Student: The target is a beta-lactamase from an unclassified Sulfurovum, possibly just one domain of it.

Target sequence: MATLQEAIDAFNNNELELSFKLFHELKSTNDADVLFYIGLHYKEGYGTAVDMDNALYYWKKANNKGSLDAKYRLLEITQTTSQCCKN

Starting minibinder: SPEAEEAVREILRRAERQLKLFSSPQARRIFLDFFFDEAIEEAAAAGNPELEELLEEAMEEVLNN

Folding the sequences together gives this model.
Amino acid sequence: MATLQEAIDAFNNNELELSFKLFHELKSTNDADVLFYIGLHYKEGYGTAVDMDNALYYWKKANNKGSLDAKYRLLEITQTTSQCCKN
Amino acid sequence: SPEAEEAVREILRRAERQLKLFSSPQARRIFLDFFFDEAIEEAAAAGNPELEELLEEAMEEVLNN
Repeated sequence: MATLQEAIDAFNNNELELSFKLFHELKSTNDADVLFYIGLHYKEGYGTAVDMDNALYYWKKANNKGSLDAKYRLLEITQTTSQCCKN
Repeated sequence: SPEAEEAVREILRRAERQLKLFSSPQARRIFLDFFFDEAIEEAAAAGNPELEELLEEAMEEVLNN
């Protein structure tokens, strides 16, 4: 099983397909940071196609586990913070 | 009060706009649950119990229908 640091290192090295794979291997830990990063990969399309449904799903789980980063991202979604979002 | 009813309608319009980001019924329900919880907390923090009650009623109607 990958470590959280290995997954973060891959992300920071712009190895986004590897990063996505490693964070998904860690999914079963239910670690709040792991869940947050999975949501981020889906939101931005890092190593995967953009998928707002999954981004929301994983960020909600991360927030339930105490991720403040996930809470912030969820709050952004509830606001009309970007007019660049298409109707 | 007309002010609280108008505020609820504006909040519901915002929910409808943001709901377009999501495609599955499951994701839409997760979003709406979170959205209403935050809106109700915001009304409570503003000291607006009428808006709180109206939002709780709207939430029940939207999520249970």

Tutor: Every structure and every effect on binding described here is computed, not measured.

Student: What happens with the binder edits Lys20→Gln in helix 1, and Ala27→Tyr, Phe35→Leu and Glu38→Trp in helix 2? Lys20 has no lasting contact, while the other three touch the target's Asp53, Thr78 and Leu75, respectively.

Tutor: This variant is far less likely to bind, by the model, and has no reliable placement on the target. Tyrosine or tryptophan may crowd the interface, but the four edits can't be separated.

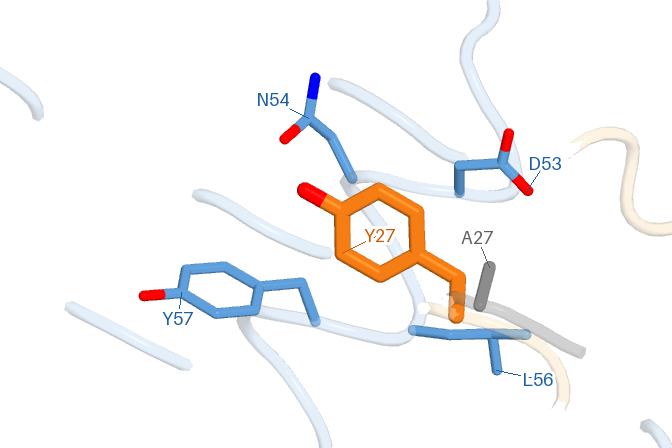
Ala27→Tyr near the target's Asp53 and Leu56, with the old side chain gray, the new one orange and target residues blue. Dashes in these pictures mark polar contacts in a single prediction; only those that persist from model to model count as bonds in the text.

Student: What about Gln18→Lys and Phe34→Leu? Gln18, in helix 1, hydrogen-bonds to the backbone of the target's Ile77. Phe34, in helix 2, lies against its Lys60, Leu74, Leu75 and Thr78.

Tutor: The pair underperforms in silico. Lys18 keeps the backbone bond, but Leu34 reaches only Leu74. The binder's Arg14 also loses its hydrogen bond to the target's Thr78 backbone, and its Ser24 a side-chain bond to the target's Asp53. Reduced coverage at 34 may contribute.

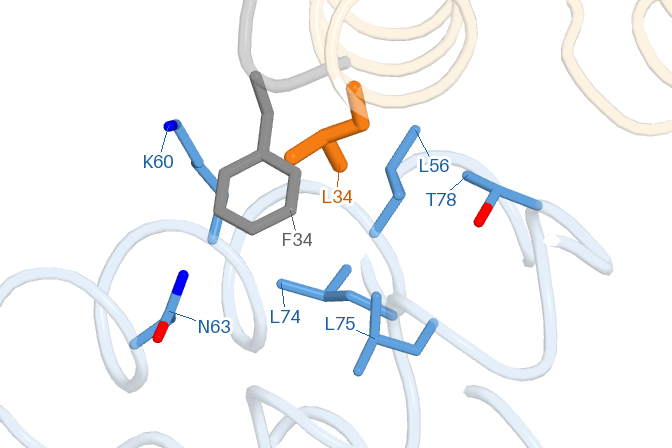
Phe34→Leu beside the target's Lys60, Leu74, Leu75 and Thr78.

Student: Suppose Phe34→Leu comes with Arg17→Ala, Gln26→Arg and Ile30→Gly. Arg17, in helix 1, grazes the target's Thr80. In helix 2, Gln26 makes no regular contact and Ile30 rests on the target's Leu56 and Lys60.

Tutor: That is expected to reduce affinity sharply. Gly30 offers Lys60 only a backbone hydrogen bond, Leu34 touches Leu74 and Thr78, and Ala17 and Arg26 engage nothing. Arg14's bond goes again. Glycine probably sacrifices both packing and helix stability.

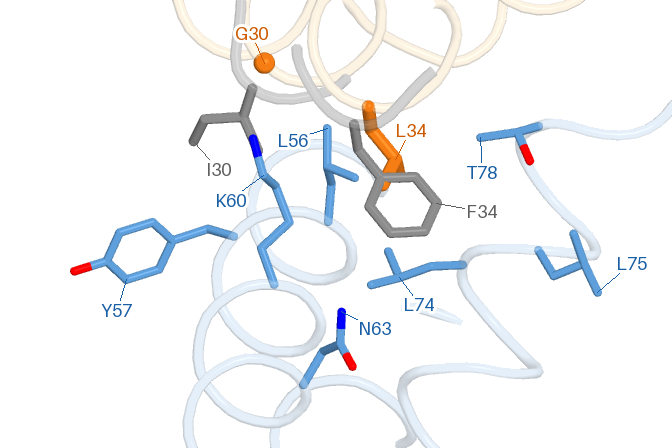
Phe34→Leu and Ile30→Gly near the target's Leu56, Lys60 and Leu74.

Student: And Gln18→Lys with Ala44→Arg? Gln18 bonds to the target's Ile77 backbone, while Ala44, in helix 2, has no target partner.

Tutor: It comes out behind in the prediction. Lys18 keeps the bond and also leans on Ile77, while Arg44 stays unengaged. The binder's Ser24 loses its side-chain bond to Asp53, but the contacts give no clear explanation.

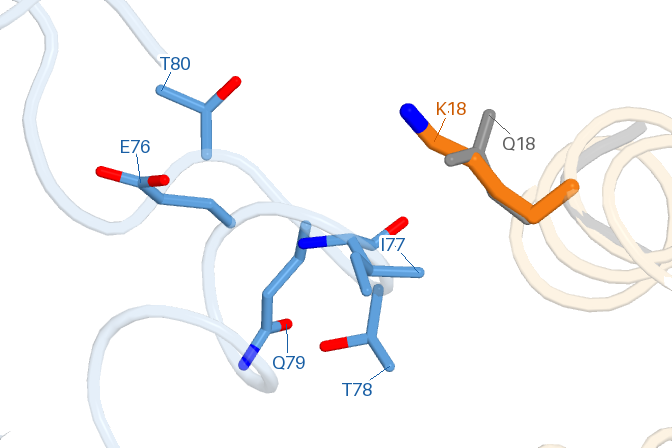
Gln18→Lys beside the target's Ile77 and Gln79.

Student: How about Phe22→Leu and Ser24→Lys in the binder's loop, plus Gln26→Glu and Ile30→Gly? Phe22 covers the target's Met52, Leu56 and Ile77, and Ser24 bonds to Asp53 through backbone and side chain. Gln26 is free, and Ile30 meets Leu56 and Lys60.

Tutor: The variant is predicted to bind much more weakly, with no dependable pose. Shrinking two hydrophobic side chains while replacing the serine plausibly removes too much support.

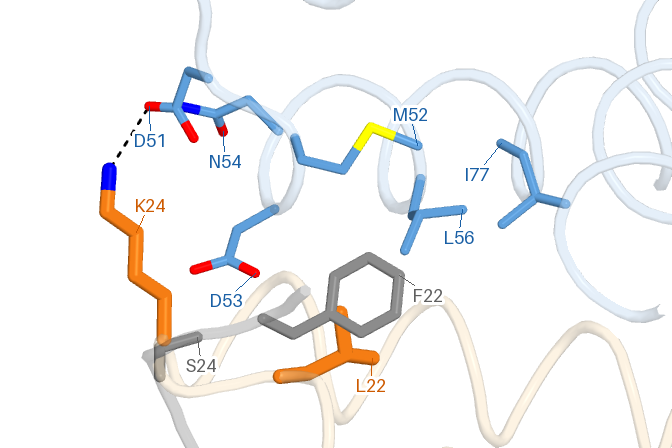
Phe22→Leu and Ser24→Lys around the target's Met52, Asp53 and Leu56.

Student: What of Asp33→Glu and Glu38→Val, both in helix 2? Asp33 has no stable contact, and Glu38 sits against the target's Leu75.

Tutor: This variant outperforms the start in silico and becomes the running best, so both edits carry forward. Val38 still touches Leu75, and Glu33 touches nothing. A nonpolar valine may suit leucine better than a charged side chain does, and glutamate favors helices more than aspartate, so either could help.

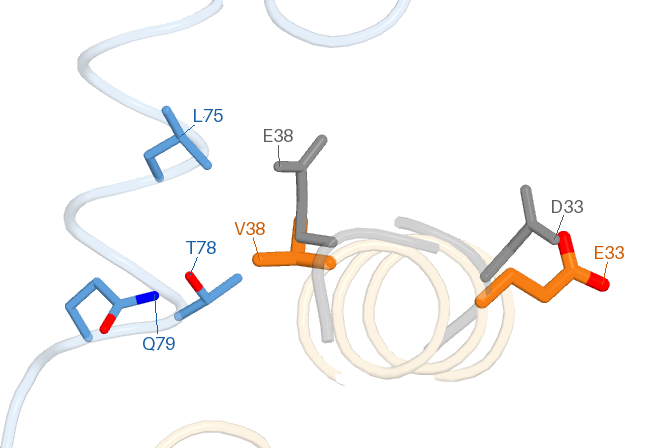
Glu38→Val and Asp33→Glu, with the target's Leu75, Thr78 and Gln79.

Student: On that design, what do Arg17→Tyr and Leu21→Phe do in helix 1? Arg17 now brushes the target's Thr81 and Ser82, and Leu21 rests on its Met52.

Tutor: They come out far behind in the prediction. Tyr17 settles against Thr81 and Ser82, but Phe21 only skims Met52 and Asp53. The binder loses Arg14's bond to Thr78 and Ser24's side-chain bond to Asp53, so the rings may nudge it out of position.

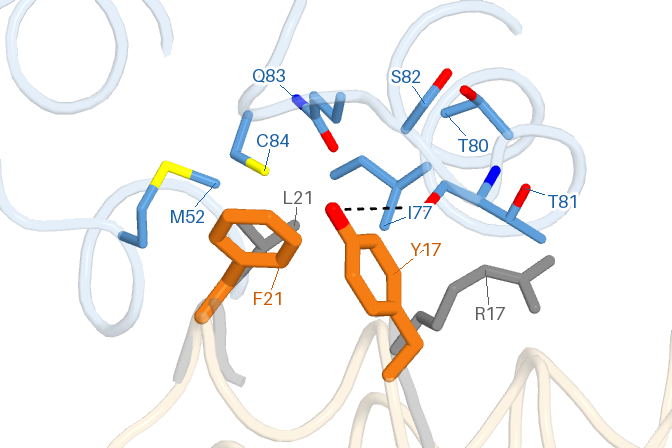
Leu21→Phe and Arg17→Tyr near the target's Met52, Thr81 and Ser82.

Student: And Gln18→Arg with Glu42→Asp? Gln18 bonds to the target's Ile77 backbone, and Glu42, in helix 2, now bonds to its Gln79.

Tutor: By the model, this one is less likely to bind. Arg18 keeps its bond and the binder's Phe34 picks up contact with Lys60, but Arg14's bond disappears. Asp42 no longer reaches Gln79, perhaps because it is shorter.

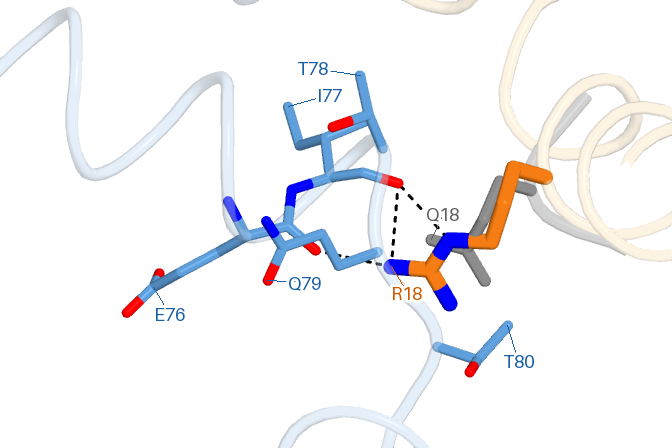
Gln18→Arg beside the target's Ile77 and Gln79.

Student: What about Ser24→Arg with the helix 2 edits Phe31→Tyr, Phe35→Tyr and Glu42→Ile? The old residues contact the target's Asp53, Ile77, Thr78 and Gln79, in that order.

Tutor: The variant underperforms badly in silico, and its position is uncertain. The new hydroxyls may be buried without partners, or arginine may not fit the loop.

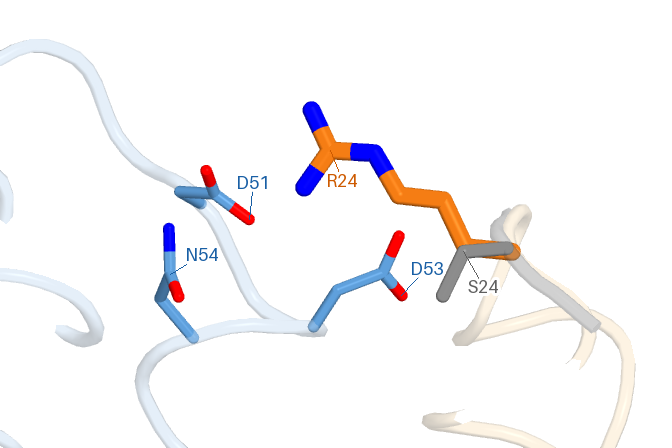
Ser24→Arg near the target's Asp51, Asp53 and Asn54.

Student: Take Gln18→Asn, Phe22→Tyr, Ala27→Gly and Val38→Ala. On the target, Gln18 bonds to Ile77, Phe22 covers Met52, Leu56 and Ile77, Ala27 touches Asp53, and Val38 touches Leu75.

Tutor: Much weaker binding is predicted, and no trustworthy complex emerges. Three side chains shrink and a hydroxyl enters a hydrophobic patch, so the cost may be shared.

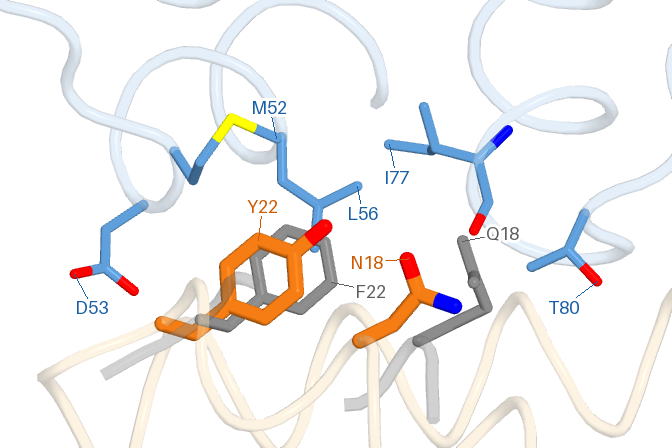
Phe22→Tyr and Gln18→Asn near the target's Met52, Leu56 and Ile77.

Student: What if Gln18→Lys and Ala44→Arg come with Ala15→Leu and Ile30→Asp? Ala15, in helix 1, and Ala44 lack target contacts. Gln18 bonds to the target's Ile77, and Ile30 lies on Leu56 and Lys60.

Tutor: Together they are expected to enhance affinity, and all four carry into the new running best. Asp30 touches Lys60 and forms a salt bridge with it. Lys18 leans on Ile77 and bonds to the backbones of Ile77 and Gln79. Leu15 and Arg44 make no steady contact, and Ser24 loses its side-chain bond. Since Lys18 with Arg44 fell behind earlier, the salt bridge is a tempting explanation, but Leu15 and the edits at 33 and 38 also differ.

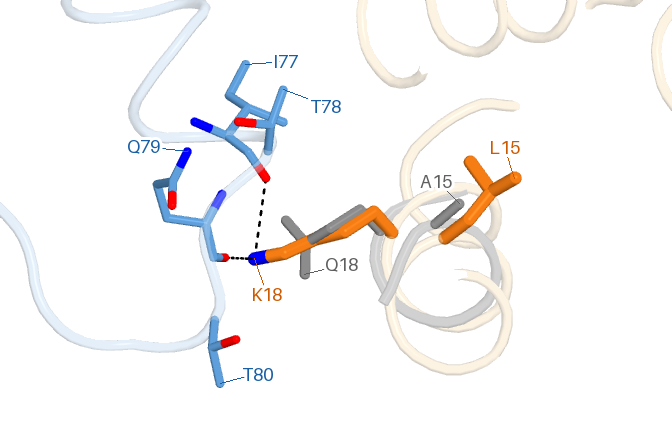
Gln18→Lys and Ala15→Leu near the target's Ile77, Thr78 and Gln79.

Student: From there, how do Phe34→Leu and Glu41→Ala fare? Phe34 touches the target's Leu74, Leu75 and Thr78, while Glu41, also in helix 2, has no partner.

Tutor: They come out about level in the prediction, and the running best stands. Leu34 meets Leu74, Ile77 and Thr78, and Ala41 meets nothing. The ring seems dispensable here, perhaps because leucine covers the patch more fully than in the earlier variants.

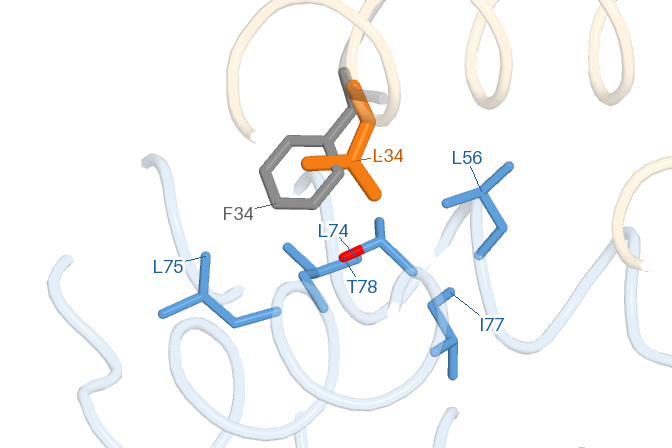
Phe34→Leu among the target's Leu74, Ile77 and Thr78.

Student: What about Leu21→Gly, Ser23→Asp, Phe31→Leu and Phe34→Met? Leu21 touches the target's Met52, and Ser23, in the loop, bonds to Asp53 through backbone and side chain. Phe31 covers Ile77 and Thr78, and Phe34 covers Leu74, Leu75 and Thr78.

Tutor: A large drop in affinity is expected, with no convincing docked arrangement. Thinner hydrophobic packing and an acid facing Asp53 are both plausible causes.

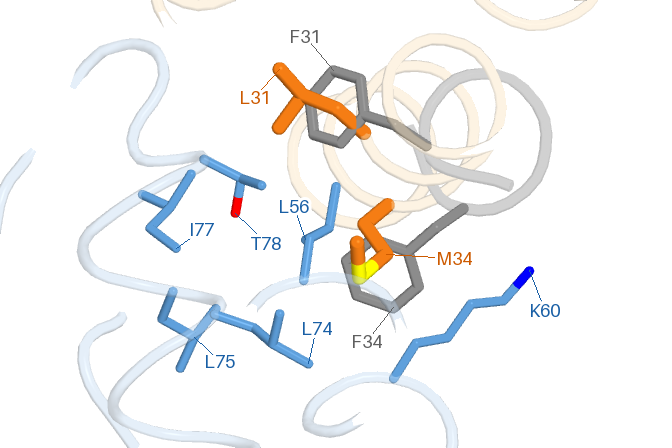
Phe34→Met and Phe31→Leu near the target's Leu74, Ile77 and Thr78.

Student: And Leu21→Tyr, Phe22→Met, Ser23→Arg and Asp30→Gln? On the target, Leu21 touches Met52, Phe22 touches Met52 and Leu56, Ser23 bonds to Asp53, and Asp30 pairs with Lys60.

Tutor: The model finds this far less likely to bind and cannot place it reliably. Neutral glutamine can't form the salt bridge, and the other edits may upset the fit around Met52 and Asp53.

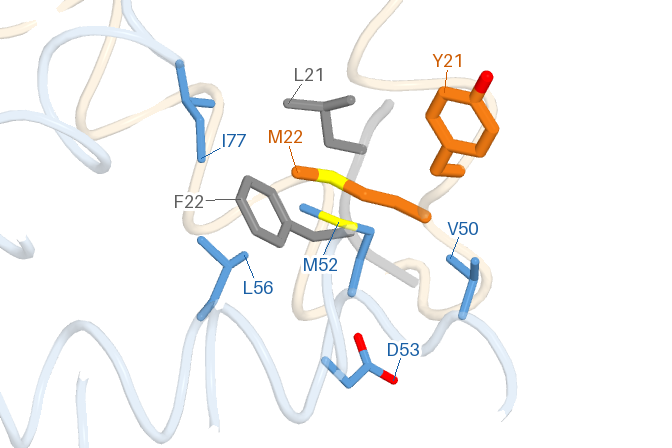
Phe22→Met and Leu21→Tyr near the target's Met52, Asp53 and Leu56.

Student: How about Phe34→Met with Val38→Ala? Both old residues touch the target's Leu75, and Phe34 also meets Leu74 and Thr78.

Tutor: The pair is predicted to bind more weakly. Met34 shifts to Leu56 and Lys60, and Ala38 only grazes Thr78. The binder's Arg14 and Lys18 lose their bonds to the Thr78 and Gln79 backbones. Uncovering Leu74 and Leu75 may loosen this end of the interface.

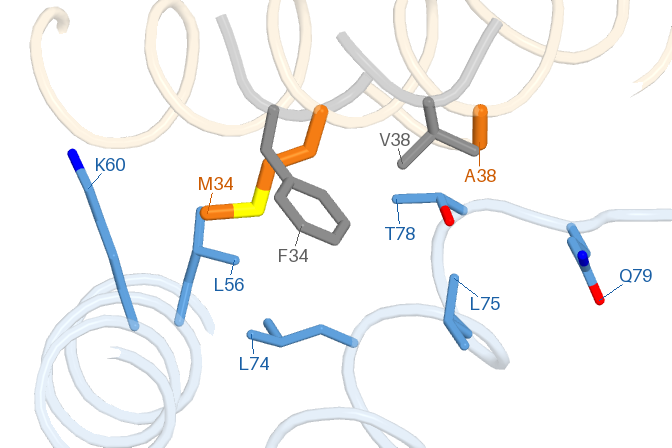
Phe34→Met and Val38→Ala near the target's Lys60, Leu75 and Thr78.

Student: Consider Leu21→Phe, Ala27→Tyr, Phe31→Trp and Phe35→Leu. Leu21 meets the target's Met52, Ala27 meets Asp53, Phe31 meets Ile77 and Thr78, and Phe35 meets Thr78.

Tutor: It falls far behind in the prediction, without a credible pose. Three contact residues grow at once, which suggests crowding.

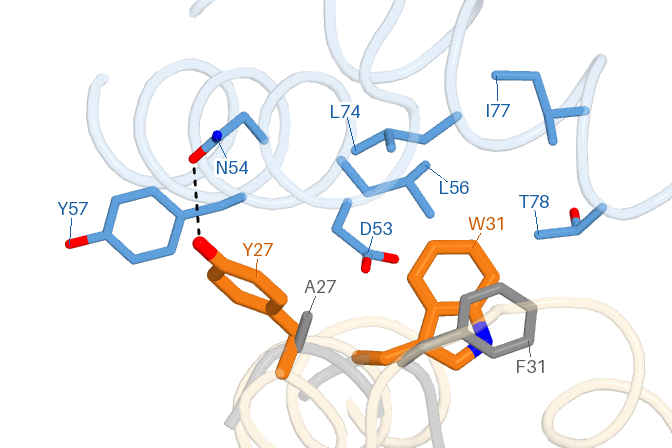
Phe31→Trp and Ala27→Tyr near the target's Asp53, Leu56 and Ile77.

Student: What do Ser23→Asp and Ala27→Gly do together? Ser23 hydrogen-bonds to the target's Asp53, and Ala27 nestles against it.

Tutor: In silico, they underperform by a wide margin. Asp23 keeps the backbone bond but puts a negative charge beside Asp53, and Gly27 makes only faint contact with Asp53 and Leu56. The binder's Phe22 gains contact with Asp53, and Ser24 regains its side-chain bond. Repulsion and the missing methyl group probably outweigh those gains.

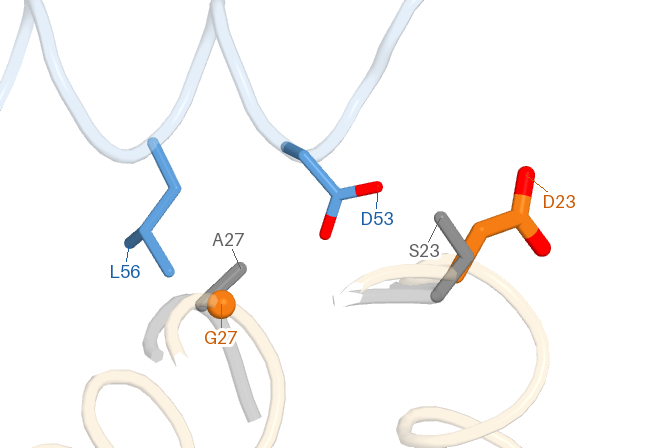
Ser23→Asp and Ala27→Gly beside the target's Asp53 and Leu56.

Student: And Leu21→Met, Asp30→Ile, Phe31→Pro and Phe34→Glu? Leu21 touches the target's Met52, Asp30 pairs with Lys60, and the phenylalanines together cover Leu74, Leu75, Ile77 and Thr78.

Tutor: Predicted binding is much weaker, with no secure placement. Proline likely disrupts helix 2, glutamate brings charge to a hydrophobic patch, and isoleucine can't form the salt bridge.

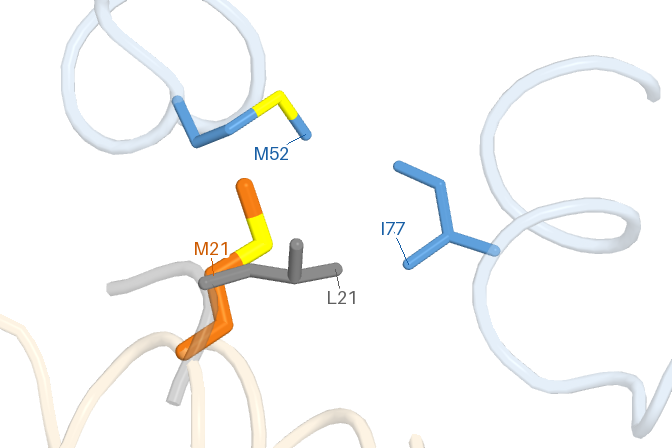
Leu21→Met near the target's Met52 and Ile77, with the variant laid onto the earlier design's pose.

Student: What about Arg14→Gly in helix 1, with Ala27→Leu, Phe34→Ala and Glu42→Leu? Arg14 bonds to the target's Thr78 backbone and touches Thr80. Ala27 meets Asp53, Phe34 covers Leu74, Leu75 and Thr78, and Glu42 now just brushes Gln79.

Tutor: These edits are expected to reduce affinity greatly, and the pose is unresolved. Glycine and alanine remove long contacting side chains, while leucine may be too large at 27.

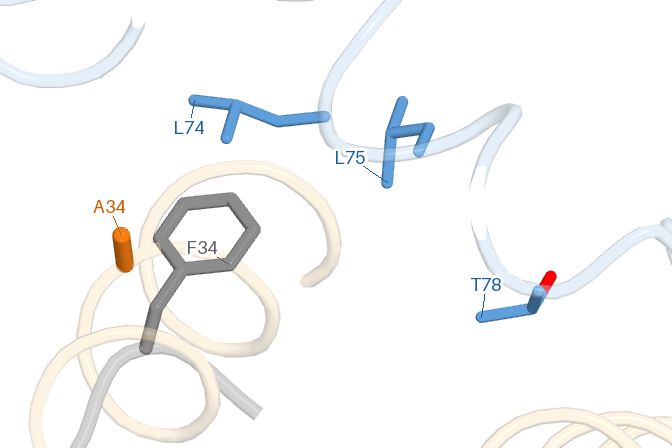
Phe34→Ala beside the target's Leu74, Leu75 and Thr78.

Student: Which design is best overall?

Tutor: The one carrying Ala15→Leu, Gln18→Lys, Ile30→Asp, Asp33→Glu, Glu38→Val and Ala44→Arg. It outperforms the start in silico, and its interface is confidently predicted.

Final sequence: SPEAEEAVREILRRLERKLKLFSSPQARRDFLEFFFDVAIEEARAAGNPELEELLEEAMEEVLNN

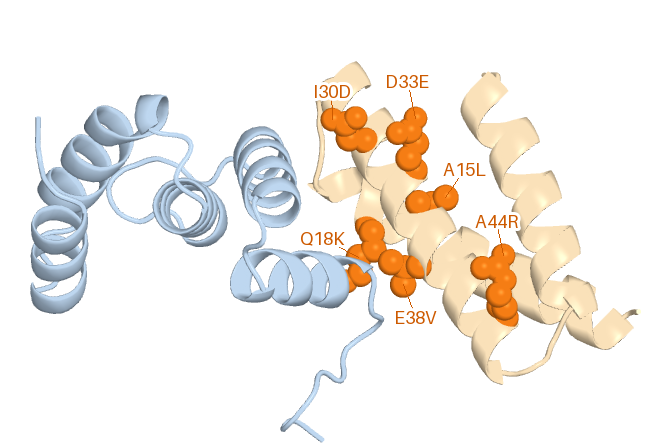
The whole final complex, with the target pale blue, the binder pale orange and side chains that differ from the start as orange spheres.

Student: So what does this target want from a binder?

Tutor: The predictions favor hydrophobic cover on two patches. The binder's Leu21 and Phe22 serve the target's Met52 and Leu56, while its Phe31, Phe34, Phe35 and Val38 serve Leu74, Leu75, Ile77 and Thr78. Leucine can be tolerated at 34 in the final design.

Around those patches, they favor small, uncharged Ser23, Ser24 and Ala27 at the target's Asp53, an acid at binder position 30 opposite Lys60, and long hydrogen-bond donors at 14 and 18 for the target's backbone from Ile77 to Gln79. No edit was tested alone, so these preferences are inferences. The predictions argue against an acid beside Asp53, bulky residues at 24 or 27, larger rings at 21, glycine or proline at helical contact positions, and stripping away the hydrophobic cover.